Scientist: The binder covers a face of β-strands and bordering loops on an AA1-like domain-containing protein from Sordariales.

The target sequence is: MKTTSLFLTAGLLATSLATPLTPRADDKKIVAQEFDVSSFTAGCVPHGTQCSISFDVATNQMPFQTHCTFTGAPLGSSSLPDVGFAAGTCADKTINWSFRAVANGDAKPFAYEFALVDSEQSLAASKFFIAQAFPLVNAGSSYYQTFTGEGRFVVHGQE

The starting minibinder, 79 residues long, is: MKKIKNSKKLKIEEIVEMIKQMNKEVKELEKINPDLAKKMYRSAKKTIKELLKKSDISVSDLKSEMDKKDFKFEDFEEE

Predicted structure:
Amino acid sequence: MKTTSLFLTAGLLATSLATPLTPRADDKKIVAQEFDVSSFTAGCVPHGTQCSISFDVATNQMPFQTHCTFTGAPLGSSSLPDVGFAAGTCADKTINWSFRAVANGDAKPFAYEFALVDSEQSLAASKFFIAQAFPLVNAGSSYYQTFTGEGRFVVHGQE
Amino acid sequence: MKKIKNSKKLKIEEIVEMIKQMNKEVKELEKINPDLAKKMYRSAKKTIKELLKKSDISVSDLKSEMDKKDFKFEDFEEE
């Protein structure tokens, strides 16, 4: 009885692997308008020599996601660094991103700008995070910055 | 279930700093892809206009604050 289910499972997996990676939209009216971000994480290690930012993203025209990541040295002792579009890369080379702190003079950042572009679909969008989404967390003898907000969100573009 | 509260109103100085950051972003992207830079600019401008509304800050006051900081952002100059 249990052995017959194995063949059906294997068949479904093979069919899924054979699925074309072409866009599913055949309608000329459907235009990429937003980025759907998931699994967004960001943070630095305590006593940090390293911070990272990672997420998955797709546009509303893509049937698949691409993985985006950055690893680099902290700003100062334990804070997330700025990431420009050149360093903000993804597995899909048509998507780039940036992440930058916003501060008033010498004060601590009050916000972060997160921006995304897709050169193939001609889409560009940004959002601001409030700084409270990136608290400094006490780890005993040190502090480290980490993202504590919702890891899934939409970044709306323009027409 | 957690209740998400509205973000507090931003000060005009904070909005100016957000616009400065957006301008830097657009300039960097312009070196790579000018058409995407224009789209980025429009997307960010829409977000800033919504923040002004929520913070009860007029465009006139924003322009005055930008002039005080010797900063220009052309699309906020006129109707």

What does that surface offer?

Colleague: Hydrophobic patches around the target's Phe85, Val117, Phe110 and Phe128, plus a charged pair, Arg100 and Glu113. The binder lays its first two helices across them. All structures and binding outcomes here are computed predictions, not measurements.

Scientist: Take glutamate 14 to lysine with lysine 39 to arginine in the binder.

Colleague: That ranks far worse than the start. The binder's Glu14, in helix 1, normally rests against the target's Phe110, and Lys39, in helix 2, against Ser122. The variant has no reliable predicted placement, so contacts cannot explain the drop.

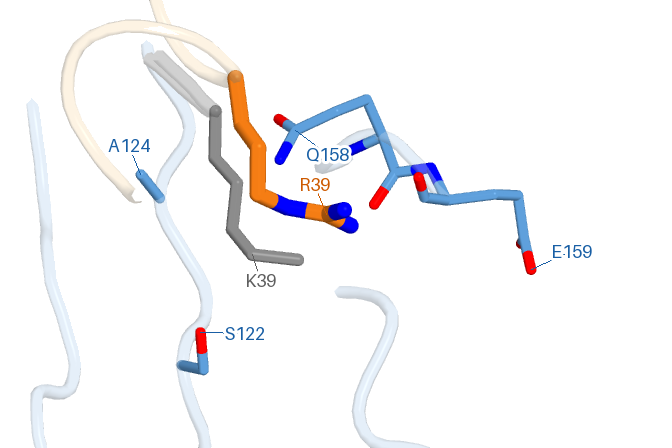
Lysine 39 to arginine near the target's Ser122 and Gln158, overlaid on the earlier pose, with the old side chain gray, the new orange and target residues blue. These views use one predicted model apiece and draw its polar contacts as dashes; only those that persist from model to model count as bonds in the text.

Scientist: What about lysine 8 to histidine and leucine 36 to tyrosine?

Colleague: Far worse again. His8, in a binder loop, reaches the target's Ile130 and Gln132. In helix 2, Tyr36 hydrogen-bonds to the target's Ser119 backbone but loses leucine's contacts with Val117 and Leu123. Giving up that hydrophobic fit may be the cost.

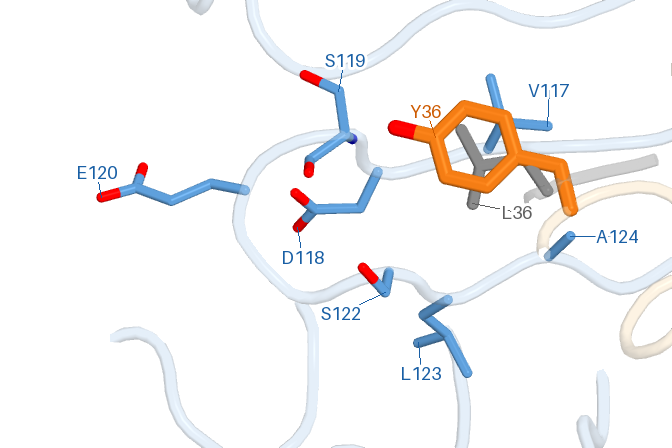
Leucine 36 to tyrosine beside the target's Val117, Ser119 and Leu123.

Scientist: And leucine 36 to tyrosine with glutamate 25 to aspartate?

Colleague: This too ranks far worse. The original Glu25 forms a salt bridge with the target's Arg100 and a hydrogen bond with Ser98. The variant's pose is too uncertain to interpret, though Tyr36 is a suspect, being common to both variants.

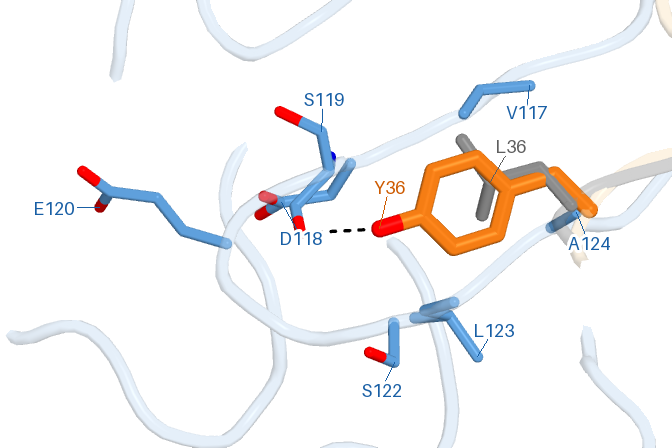
Leucine 36 to tyrosine near the target's Val117, Ser122 and Leu123.

Scientist: How about glutamate 14 to tryptophan and serine 43 to threonine?

Colleague: The pair ranks worse. Trp14 simply keeps the contact with the target's Phe110. In helix 2, Thr43 hydrogen-bonds to the target's backbone at Gln158, where serine used His156, and the binder's Met40 loses Ala115. Either swap could be responsible.

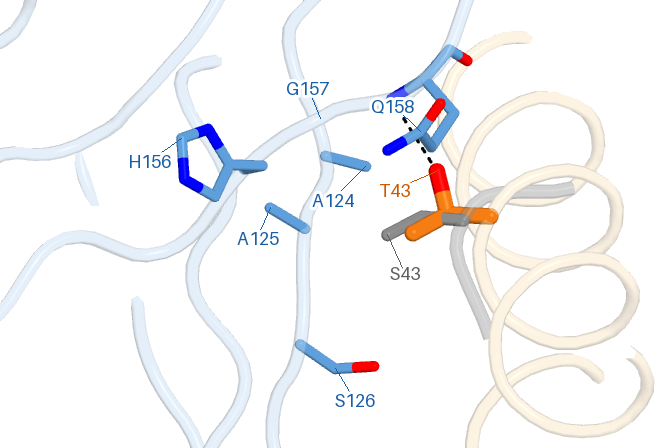
Serine 43 to threonine beside the target's His156 and Gln158.

Scientist: Glutamate 17 to asparagine, with methionine 40 to tyrosine?

Colleague: The ranking hardly moves. Asn17 hydrogen-bonds to the target's Asn104 but leaves Phe110. Tyr40 trades methionine's contacts with the target's Ala115, Ala124 and Ala125 for a hydrogen bond to Glu113, while the binder's Gln21 loses its own bond there. Gains and losses may cancel.

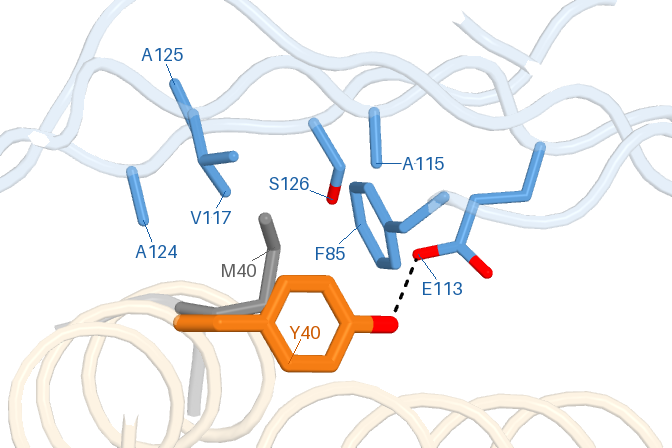
Methionine 40 to tyrosine among the target's Glu113, Ala115 and Ala124.

Scientist: Suppose we swap glutamate 28 to aspartate and lysine 39 to glutamine.

Colleague: Then it ranks worse. Asp28 preserves the salt bridge to the target's Arg100, and Gln39 bonds to the backbone of Ser122 and Ala124. However, the binder's Gln21 and Ser43 lose their hydrogen bonds, which may outweigh the new ones.

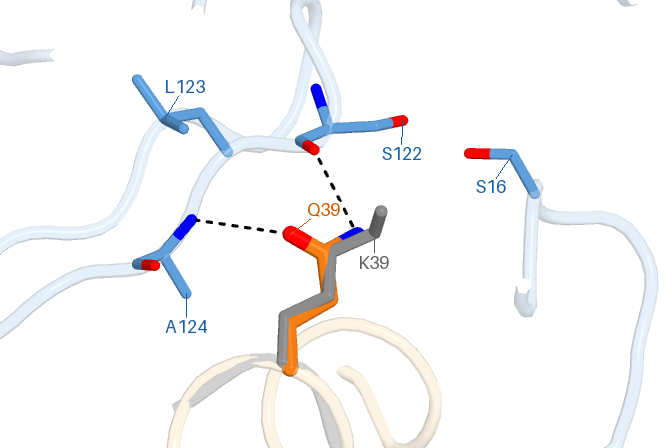
Lysine 39 to glutamine near the target's Ser122 and Ala124, with the old binder overlaid on the new pose.

Scientist: What of methionine 18 to tyrosine and methionine 22 to leucine, both in helix 1?

Colleague: They rank worse than the start, still the current lead. Met18 lies against the target's Phe110 and Phe128; tyrosine keeps Phe128 but exchanges Phe110 for Val102 and Glu113. Leu22 also meets Glu113, and the binder's Gln21 loses its bond there. Crowding a carboxylate with largely nonpolar groups may be unfavorable.

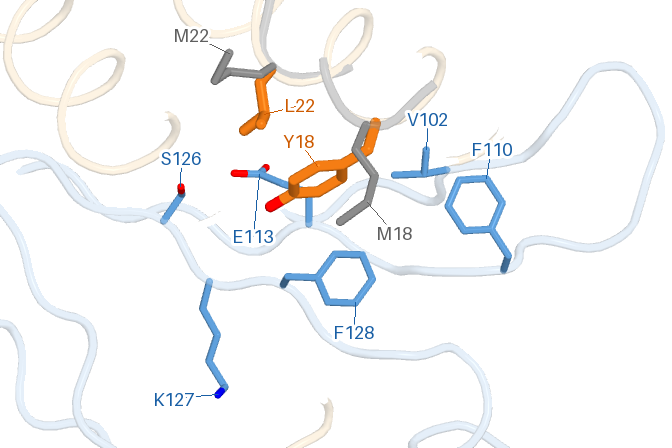
Methionine 18 to tyrosine and methionine 22 to leucine near the target's Phe110, Glu113 and Phe128.

Scientist: Glutamate 25 to asparagine, together with isoleucine 32 to methionine?

Colleague: This ranks better and becomes the current lead. Glu25 paired with the target's Arg100 but also sat near the negative Glu113. Asparagine's neutral amide both donates and accepts hydrogen bonds, and it bonds to Ser98, Arg100 and Glu113, plausibly relieving the repulsion. The binder's Met32 settles against the target's Phe85, which isoleucine only grazed. Either swap could contribute, and the gain comes despite the binder's Ser43 losing its hydrogen bond.

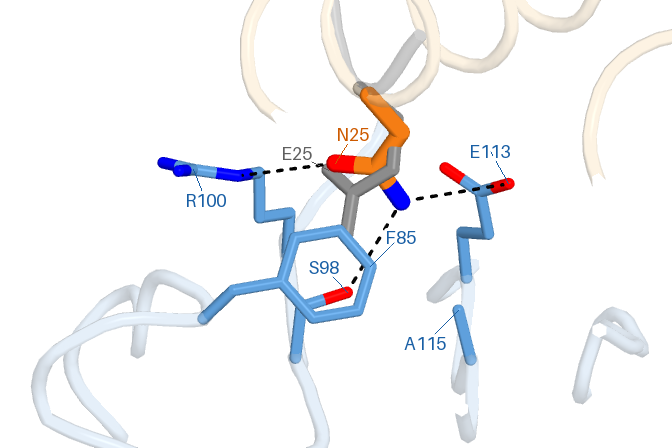
Glutamate 25 to asparagine beside the target's Ser98, Arg100 and Glu113.

Scientist: With Asn25 and Met32 kept, what about glutamate 14 to lysine and glutamine 21 to tyrosine?

Colleague: The result ranks worse. Lys14 still touches the target's Phe110. In helix 1, Gln21 lay against the target's Arg100, Val102 and Glu113, bonding to the last; tyrosine retains only Val102. The ring may fit poorly, although Lys14 also appeared in an earlier variant that fell.

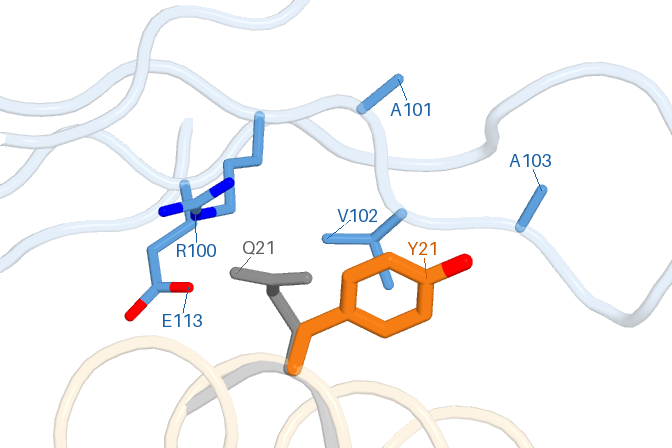
Glutamine 21 to tyrosine near the target's Arg100, Val102 and Glu113.

Scientist: And glutamine 21 to valine with serine 43 to histidine?

Colleague: That ranks better, so the current lead now carries both. Compact Val21 gives up the hydrogen bond but stays against the target's Arg100, Val102 and Glu113. Where Ser43 made only glancing contact, histidine meets the target's Ala125 and hydrogen-bonds to Ser126 and Gln158. Its longer, polar side chain seems to fill a gap, though the credit cannot be divided between the swaps.

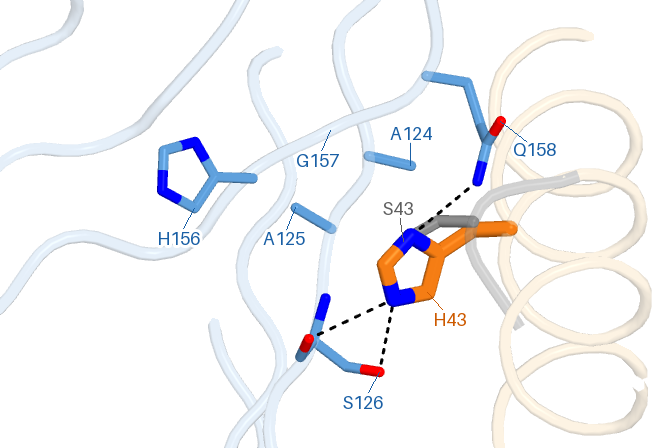
Serine 43 to histidine among the target's Ala125, Ser126 and Gln158.

Scientist: Asparagine 6 to isoleucine, plus glutamate 13 to aspartate?

Colleague: It ranks level with the current lead, which stays. In the binder's N-terminal loop, Ile6 finds the target's Ile130, where asparagine had no stable partner. The binder's Ile4 also meets Phe129 and Ala133 and forms a backbone hydrogen bond with Ile130. Asp13, like glutamate, only brushes the target's Asn104.

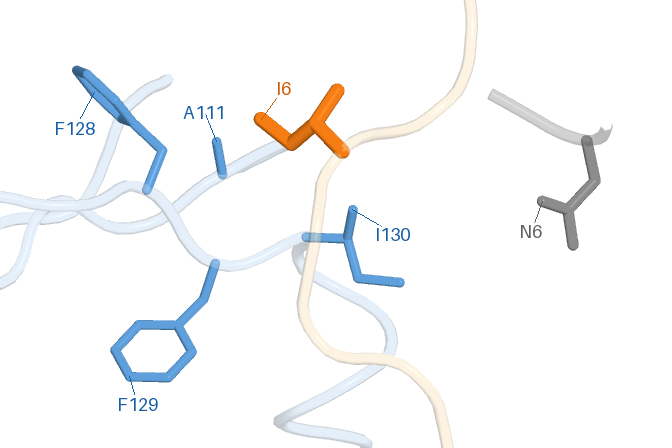
Asparagine 6 to isoleucine near the target's Phe129 and Ile130, with the old binder overlaid on the new pose.

Scientist: What if asparagine 6 to isoleucine comes with lysine 8 to glutamate?

Colleague: Again the ranking is about the same. Ile6 touches the target's Phe128 and Ile130, and the binder's Ile4 makes the same new contacts. Neither lysine nor glutamate at position 8 steadily engages the target, which may be why reversing the charge is tolerated.

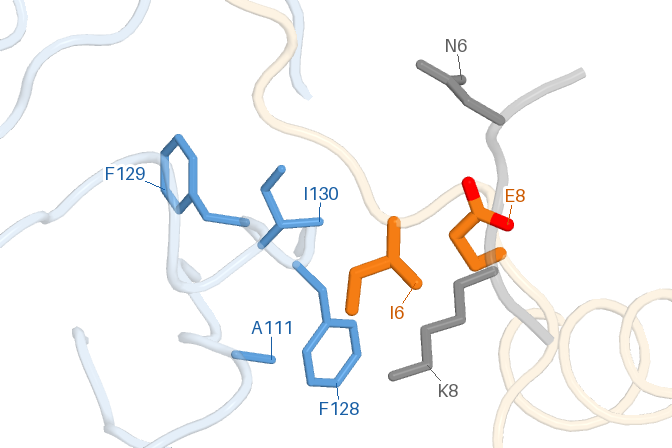
Asparagine 6 to isoleucine and lysine 8 to glutamate, with the target's Phe128 and Ile130 and the old binder overlaid on the new pose.

Scientist: Lysine 24 to glutamate and lysine 54 to methionine?

Colleague: No real change in rank. Lys24, in helix 1, sits near the target's like-charged Arg100. Glutamate removes that repulsion but scarcely reaches the arginine, so no salt bridge forms. Binder position 54 has no lasting target contact either way.

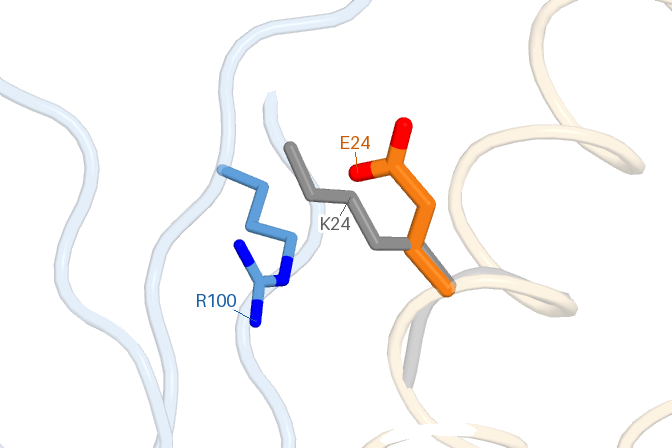
Lysine 24 to glutamate beside the target's Arg100.

Scientist: How do leucine 10 to tyrosine and glutamate 17 to leucine fare?

Colleague: They roughly tie with the current lead. Tyr10, in a binder loop, gains the target's Phe110, while Leu17 keeps Asn104 and Phe110 but drops Ala103. The binder's Met18, Met40 and Lys46 lose contacts, perhaps offsetting the gain.

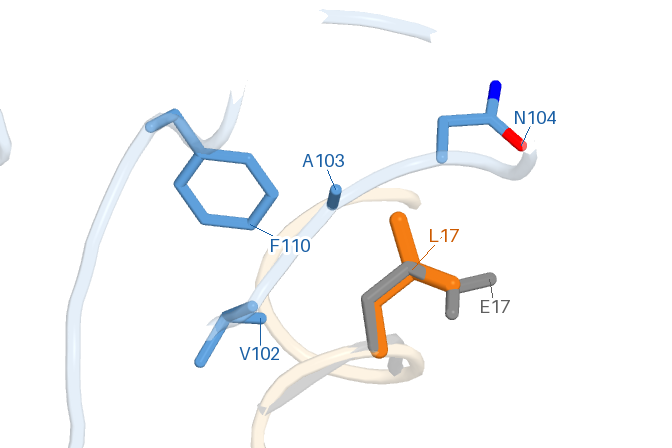
Glutamate 17 to leucine near the target's Ala103, Asn104 and Phe110.

Scientist: Leucine 29 to phenylalanine with leucine 36 to glutamine?

Colleague: That variant ranks far worse. Phe29 keeps the target's Phe85 and Val117 and adds Asn96. Gln36 hydrogen-bonds to the target's Ser119 and Ser122 but leaves Val117, and the whole binder shifts. As with tyrosine, polar bonds seem a poor substitute for leucine's fit, though the bulkier Phe29 could also drive the shift.

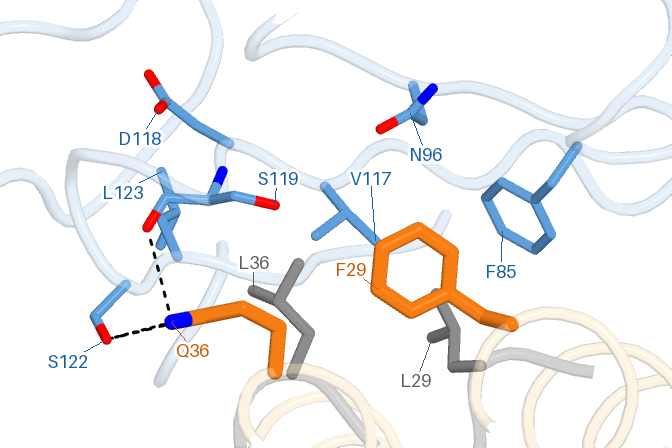
Leucine 36 to glutamine and leucine 29 to phenylalanine near the target's Phe85, Val117 and Ser119.

Scientist: And asparagine 6 to isoleucine alongside valine 59 to isoleucine?

Colleague: The rank is essentially unchanged. The binder's Ile4 and Ile6 again engage the target around Ile130, while position 59, in helix 3, has no steady contact before or after. The contacts do not explain why this added patch brings no predicted benefit.

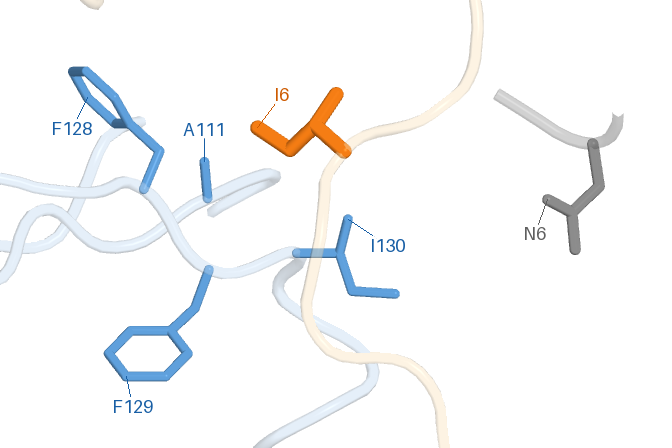
Asparagine 6 to isoleucine near the target's Phe128 and Ile130, with the old binder overlaid on the new pose.

Scientist: What about methionine 1 to glutamine and glutamate 17 to alanine?

Colleague: It ranks much like the current lead. Neither residue at position 1 holds the target. Ala17 keeps the target's Phe110 but loses Ala103 and Asn104, and the binder's Glu13 picks up Asn104. With asparagine and leucine also tolerated, position 17 looks permissive.

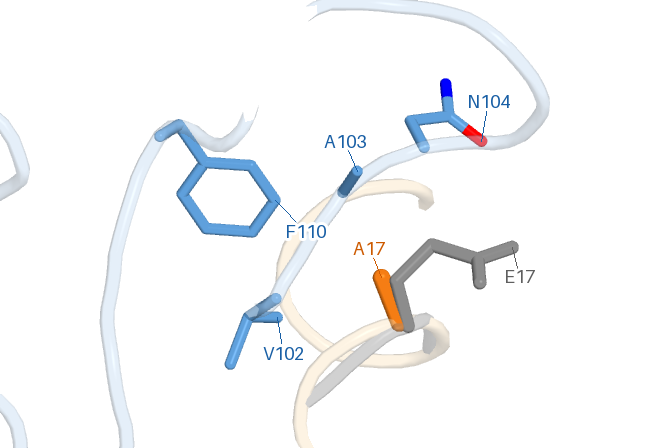
Glutamate 17 to alanine near the target's Ala103, Asn104 and Phe110.

Scientist: Which design comes out best overall?

Colleague: The one carrying Val21, Asn25, Met32 and His43. It ranks far better than the start, with a confidently predicted interface.

Its sequence is: MKKIKNSKKLKIEEIVEMIKVMNKNVKELEKMNPDLAKKMYRHAKKTIKELLKKSDISVSDLKSEMDKKDFKFEDFEEE

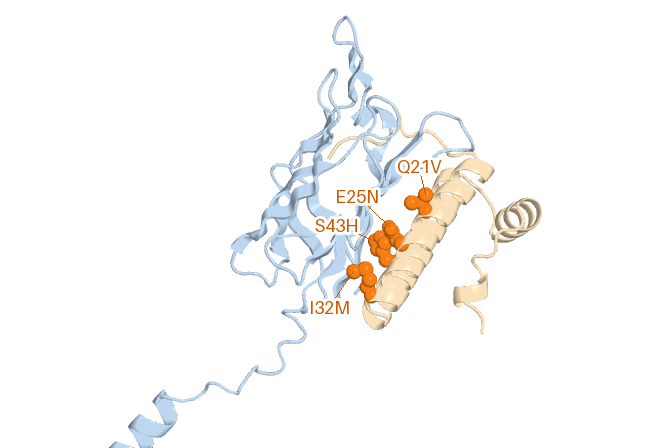
The final complex, with the target pale blue, the binder pale orange and side chains that differ from the start as orange spheres.

Scientist: So what does this target want from a binder?

Colleague: The predictions favor hydrophobic side chains over its hydrophobic patches: the binder's Leu29, Met32 and Leu36 across the target's Phe85 and Val117, and Met18 against Phe110 and Phe128, with Met40 over Ala124 and Ala125. At the target's Arg100 and Glu113, they favor a neutral amide at binder position 25, a compact side chain at 21 and an acid at 28 for the salt bridge. Histidine at 43 suits the target's polar Ser126 and Gln158.

They disfavor replacing the binder's Leu36 with tyrosine or glutamine, placing tyrosine at 18 or 21, and putting lysine or tryptophan at 14. Swaps always came in pairs, so each preference is an inference. Position 17 appears tolerant, and extra contacts from the binder's N-terminal loop give no predicted advantage.